# Editing a minibinder against an AlpA family phage regulatory protein

The surface this binder covers is a patchwork of strands, neighbouring loops and a short stretch of helix, with both oily and charged side chains on show. It belongs to an AlpA family phage regulatory protein from Mesorhizobium, and the sequence here may be just one domain of it.

Target: MAKVYGAMTNATISVPRCKYVVEEFALDIMGWTASQLRYAQDYNGFPLPVRGMSVLVLETDDIARWARSRQYQVVRHTIGGT

Starting binder, 94 residues: MTEKELELRAELALKLYKAFKDIAASVSDVPIRVYAPIHEDGSLTVYFKFPEDASPEETKKYREKIEKAYKKDIEEIVKEYEENGLPKVFIYIN

Folding the sequences together gives this model.
Amino acid sequence: MAKVYGAMTNATISVPRCKYVVEEFALDIMGWTASQLRYAQDYNGFPLPVRGMSVLVLETDDIARWARSRQYQVVRHTIGGT
Amino acid sequence: MTEKELELRAELALKLYKAFKDIAASVSDVPIRVYAPIHEDGSLTVYFKFPEDASPEETKKYREKIEKAYKKDIEEIVKEYEENGLPKVFIYIN
């Protein structure tokens, strides 16, 4: 709870330049526990998984957009040698 | 990319992410971050980020162990998905 409000002042996250990540990886992106992710989805409008899939994936553009709206500094980094 | 293709890619990405996290935890007492993004063209990349305070010797040892575990335990799974028409997975160990 306090960590979320502390983060709104100047926190920086790095969202990979890719289309999707599995939802479990979003924990690493945001630095959250599973409970924090669930709370953010339930109460703070954090993106939900793509509908109609058995594996939970998130669009990284949605994560970046949400984070910018919550005053995070968002960096989009390239993954691997591509 | 079709919904069926995305579902298979997501399934593989989750398997690789979990398997490589287990491998990384087995070779290091400190966290090694594992990235398994799904790219717009449908390809998968698995990427490791080692602790910034790890020595070059420690990092090299971790890389070698991860590469051996990949070839021993993971390569067959990846090949199965590639035989189903998915793009080749690229493994980057920095």

All structures and binding outcomes here are computed predictions, with no experiment behind them. A script picks the edits and applies them to the best binder so far, called the working design.

## Design 1: Glu7→Lys, Arg33→Glu, Asp73→Lys

Carrying Glu7→Lys, Arg33→Glu and Asp73→Lys, the binder is predicted to bind much like the starting sequence. On its first helix, position 7 still rests against target Met53 but trades hydrogen bonding with Ser54 for the Gly52 backbone. Position 33 loses its hydrogen bond to the target's Asp28 backbone, and position 73 has no lasting contact either way. The edits are dropped.

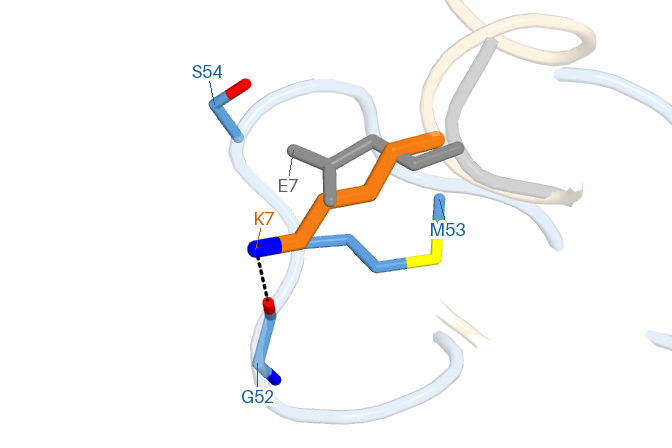
Glu7→Lys beside target Gly52, Met53 and Ser54, with the old side chain gray, the new one orange and target residues blue. Dashes in these pictures mark polar contacts in a single prediction; the text follows the consensus of the predictions, so the two can differ.

## Design 2: Leu6→Met

When introduced into this binder, Leu6→Met impairs predicted binding. Leu6 nestles against target Tyr20 and Met53, whereas the methionine version cannot be placed reliably. The spot may prefer a branched side chain to a longer, more flexible one, and leucine stays.

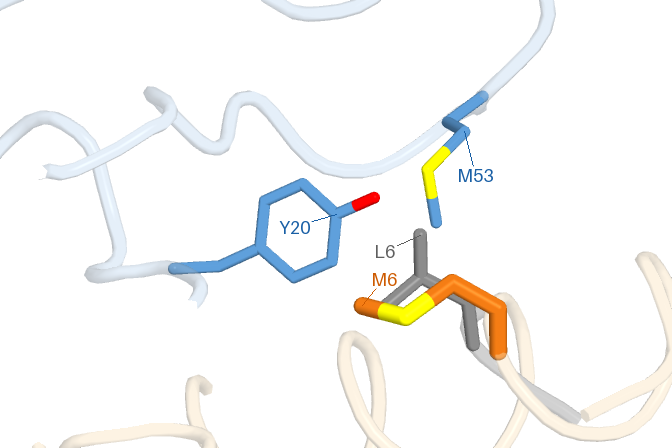
Leu6→Met with target Tyr20 and Met53.

## Design 3: Tyr17→Leu, Ile38→Arg

The Tyr17→Leu, Ile38→Arg variant has far lower predicted affinity than the working design. Binder Tyr17 normally lies against target Glu24 and Phe25 and hydrogen-bonds to Asp28. Ile38, on the binder's first strand, pairs backbone to backbone with target Lys19 and Tyr20 and leans on the latter.

The rejected variant has no dependable binding geometry. Losing the tyrosine hydroxyl, putting a charge at a packing site, or both could be responsible.

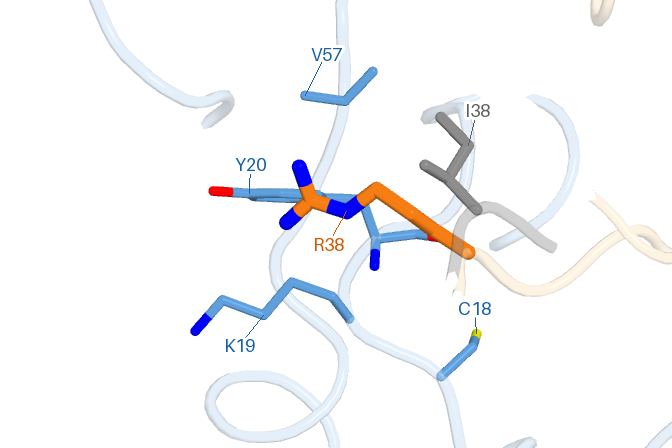
Ile38→Arg, overlaid on the earlier design's pose, with target Cys18, Lys19, Tyr20 and Val57.

## Design 4: Val34→Pro

With Val34→Pro, the binder is expected to bind like the working design. Either residue only grazes target Phe25. Proline often disrupts strands, yet this spot on the first strand seems to tolerate it. Valine is retained.

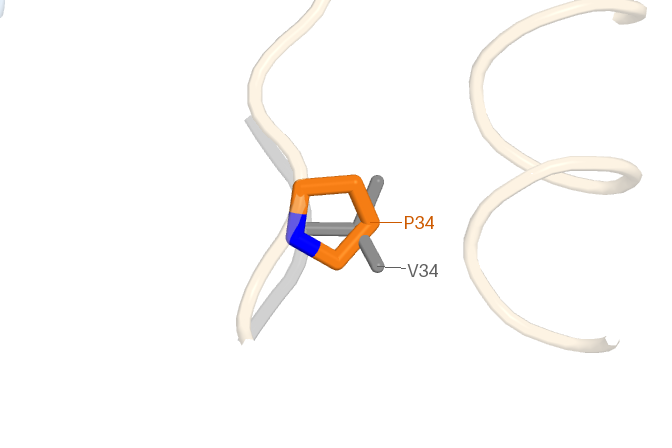
Val34→Pro, with no target residue near enough to draw.

## Design 5: Leu6→Ala, Val34→Glu, Tyr35→Met

Introducing Leu6→Ala, Val34→Glu and Tyr35→Met severely impairs predicted binding. No reliable complex emerges, and the edits are discarded. Alanine removes most of the side chain that meets target Tyr20 and Met53, while methionine replaces a ring lying on target Phe25 and Ile79. Lost packing is a plausible cause, though the new charge at binder position 34 may contribute.

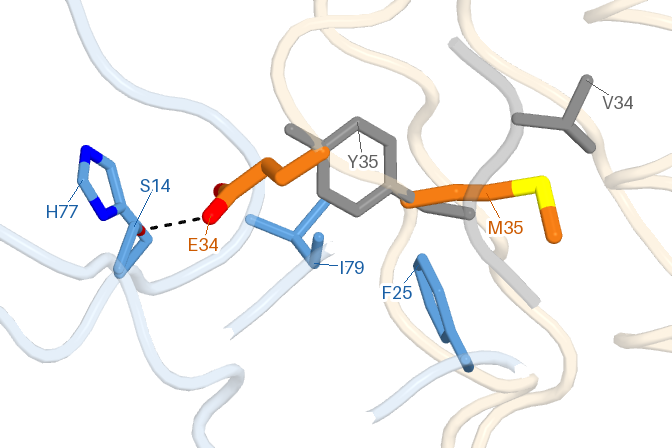
Tyr35→Met and Val34→Glu with target Ser14, Phe25, His77 and Ile79.

## Design 6: Glu3→Gln

For the Glu3→Gln variant, predicted affinity is higher than for the working design. Glu3, early in the first helix, has no stable partner on the target. Glutamine hydrogen-bonds to the backbone of target Arg51 and Gly52 and touches Met53. Its amide can donate hydrogen bonds, which glutamate cannot, and that probably suits this loop. The edit is kept.

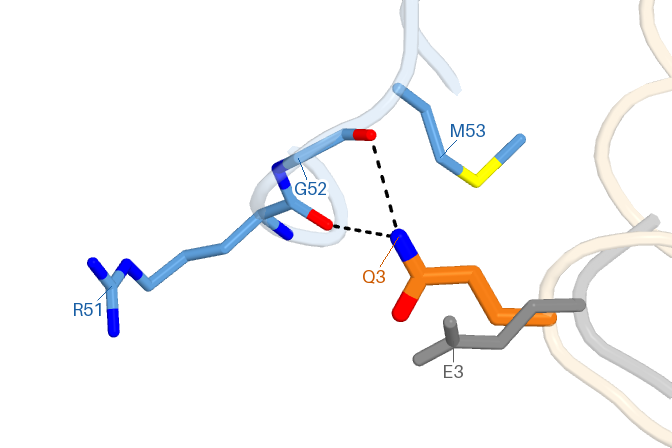
Glu3→Gln with target Arg51, Gly52 and Met53.

## Design 7: Pro37→Val, Phe90→Gln

Carrying Pro37→Val and Phe90→Gln, the binder is predicted to bind better than the working design. Pro37 contacts target Cys18 and Ile79; valine keeps these and adds Pro16 and Val21. Binder Thr45 also settles against Ile79, while position 90 makes no steady contact. Valine's liking for strands is an appealing explanation, but neither edit is tested alone. Both carry forward.

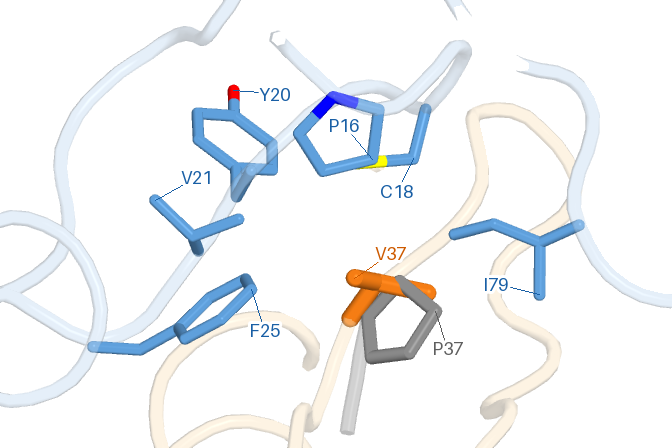
Pro37→Val among target Pro16, Cys18, Val21 and Ile79.

## Design 8: Lys49→Gln

When introduced, Lys49→Gln has essentially no effect on predicted binding. Neither residue at this second-strand position engages the target consistently, and the working design is unchanged.

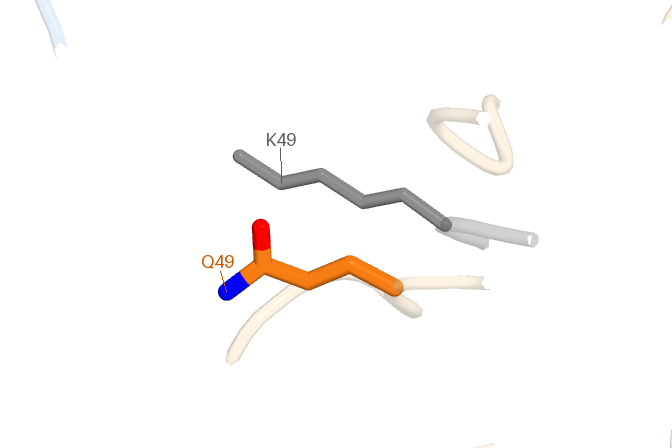
Lys49→Gln, with no target residue within drawing range.

## Design 9: Glu7→Ile

The Glu7→Ile variant shows lower computed affinity than the working design. Isoleucine preserves the contact with target Met53 but cannot hydrogen-bond to the Ser54 backbone. Since lysine is tolerated in design 1, this site may favor a flexible, polar side chain. The edit is rejected.

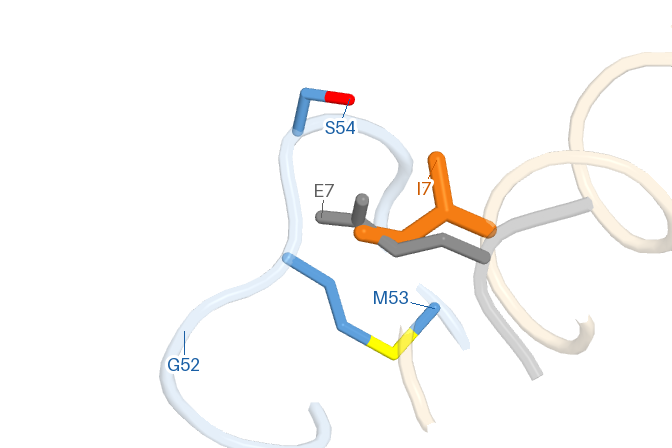
Glu7→Ile with target Gly52, Met53 and Ser54.

## Design 10: Ile38→Phe, Thr45→Phe, Tyr47→Ile

With Ile38→Phe, Thr45→Phe and Tyr47→Ile, the binder is expected to bind far worse than the working design. Beforehand, Ile38 sits on target Tyr20, and binder Thr45 and Tyr47 meet target Ile79. Afterward, the binder's placement is uncertain. The new rings may crowd the interface, but no single edit can be blamed, and none is kept.

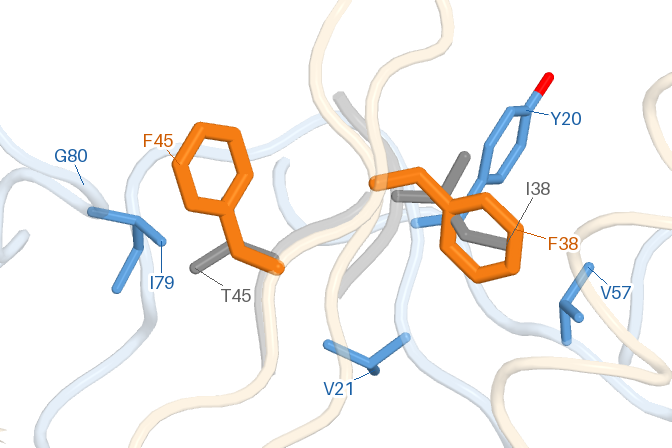
Ile38→Phe and Thr45→Phe with target Tyr20, Val21, Val57, Ile79 and Gly80.

## Design 11: Tyr47→Glu

Introducing Tyr47→Glu improves predicted binding. Like tyrosine, glutamate on the second strand lies against target Ile79, and it also hydrogen-bonds to the Gly80 backbone. Its carbon stem apparently supplies enough packing while its tip finds a polar partner. Glu47 joins the working design.

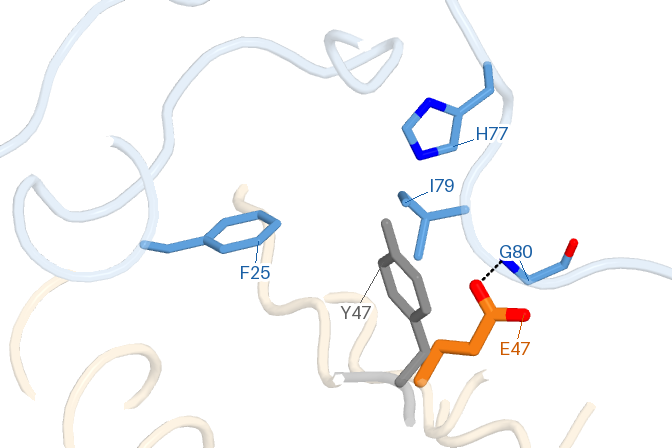
Tyr47→Glu with target Phe25, His77, Ile79 and Gly80.

## Design 12: Glu7→Lys, Lys49→Gln, Thr59→Val

The variant with Glu7→Lys, Lys49→Gln and Thr59→Val has lower modelled affinity than the working design. Lys7 gives up hydrogen bonding to target Ser54 and only brushes Met53, without the Gly52 bond seen in design 1. That may explain the drop, although binder positions 49 and 59, which lack lasting contacts, could act indirectly. The set is dropped.

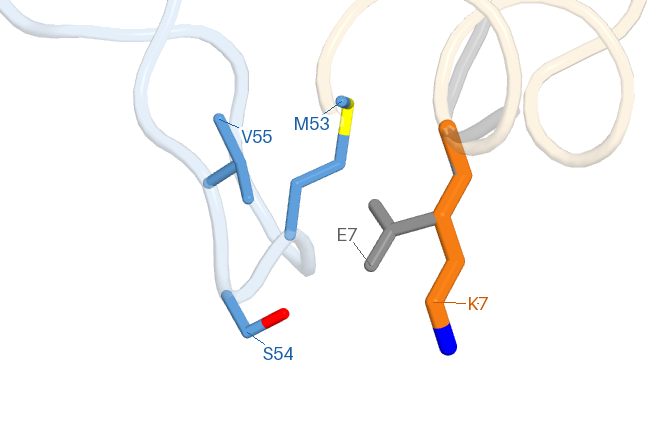
Glu7→Lys with target Met53, Ser54 and Val55.

## Design 13: Lys18→Tyr, Asn94→Phe

Carrying Lys18→Tyr and Asn94→Phe, the binder is predicted to bind worse than the working design. Lys18 forms a salt bridge with target Glu24, which tyrosine hardly reaches. At the binder's end, Phe94 swaps a hydrogen bond to the target's Gly81 backbone for packing against Gly80.

Elsewhere, binder Tyr92 loses target Gly81, while binder Tyr35 and Val37 pick up target His77 and Val21, respectively. The added packing seems not to repay the lost polar contacts, so neither edit stays.

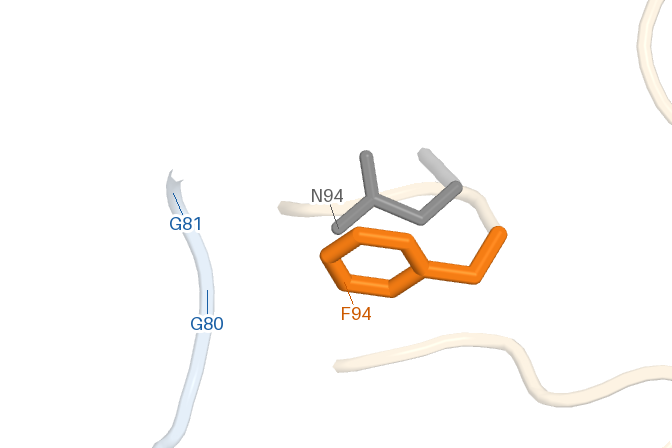
Asn94→Phe with target Gly80 and Gly81.

## Design 14: Ala13→Lys, Leu14→His

When introduced together, Ala13→Lys and Leu14→His sharply impair predicted binding. On the first helix, Ala13 skims target Val22, and Leu14 fits against Val22, Glu24 and Val55. The variant finds no convincing placement, perhaps because polar side chains suit those valines poorly. Both edits are discarded.

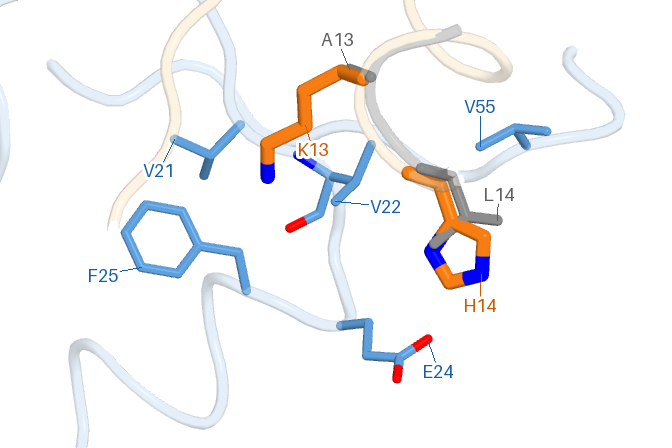
Leu14→His and Ala13→Lys, overlaid on the earlier design's pose, with target Val22, Glu24, Phe25 and Val55.

## Design 15: Glu7→Lys, Lys18→Arg, Ala36→Ser

For the Glu7→Lys, Lys18→Arg, Ala36→Ser variant, predicted affinity is higher than for the working design. Arg18 keeps the salt bridge to target Glu24 and now packs against it too. Lys7 loses hydrogen bonding and only grazes target Met53 and Ser54. Ser36, like alanine, scarcely meets target Val21 and Phe25, and binder Tyr92 slips off target Gly81.

Arginine's broad charged group could account for the gain, but its effect is not isolated. All three edits carry forward.

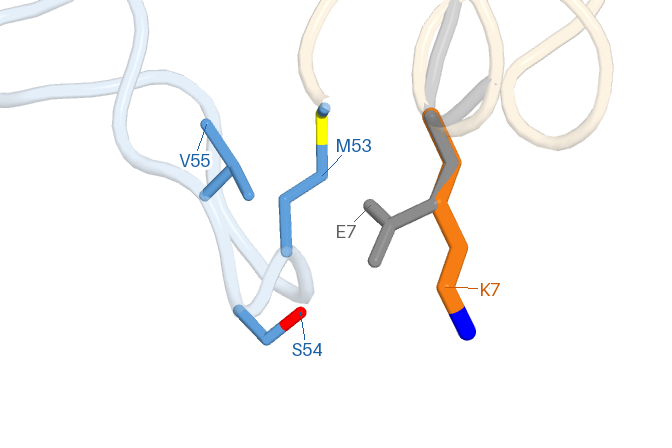
Glu7→Lys alongside target Met53, Ser54 and Val55.

## Design 16: Thr45→Ala

With Thr45→Ala, the binder is expected to bind about as well as the working design. The shorter side chain nearly loses touch with target Ile79, and binder Glu47 stops packing there. Binder Tyr35 may compensate, gaining a hydrogen bond to target Ser14 and contact with Pro16 and His77. Threonine stays.

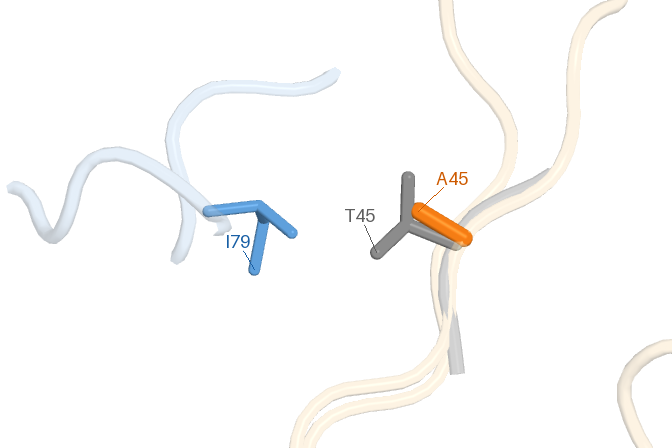
Thr45→Ala with target Ile79.

## The resulting binder

Design 15 is the best overall, carrying Glu3→Gln, Glu7→Lys, Lys18→Arg, Ala36→Ser, Pro37→Val, Tyr47→Glu and Phe90→Gln. It is predicted to bind far better than the start, with a confidently modelled interface.

Final binder: MTQKELKLRAELALKLYRAFKDIAASVSDVPIRVYSVIHEDGSLTVEFKFPEDASPEETKKYREKIEKAYKKDIEEIVKEYEENGLPKVQIYIN

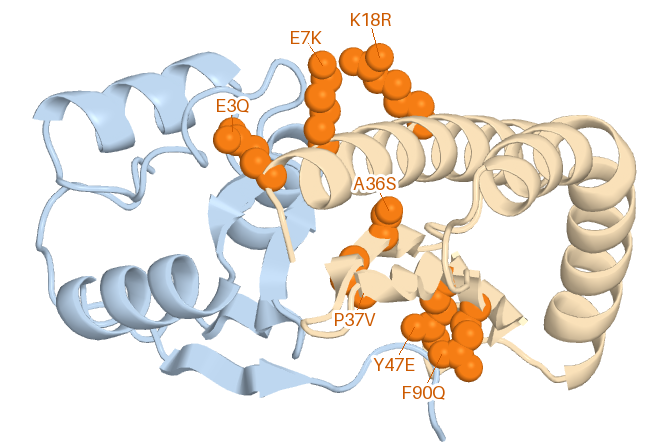
The whole final complex, with the target pale blue, the binder pale orange and side chains that differ from the start as orange spheres.

## What this target wants

The predictions favor a hydrophobic core shared between a binder helix and strand. On the helix, that means Leu6 against target Tyr20 and Met53, Ala10 and Leu14 over target Val55, and Tyr17 reaching target Phe25 and Asp28. On the strand, aromatic Tyr35 and branched Val37 cover target Ile79, while Ile38 pairs with the backbone of target Lys19 and Tyr20.

Around that core, they favor polar partners: binder Gln3 and Glu47 for the target's loop backbones, and positive charges at binder positions 18 and 21 for target Glu24 and Asp28. Binder positions 34, 45 and 49 each tolerate the single edit tried there.

The predictions argue against methionine at binder position 6 and isoleucine at 7. From combined edits, they also caution against removing the charge at 18, and against shrinking core side chains or making them bulkier or more polar.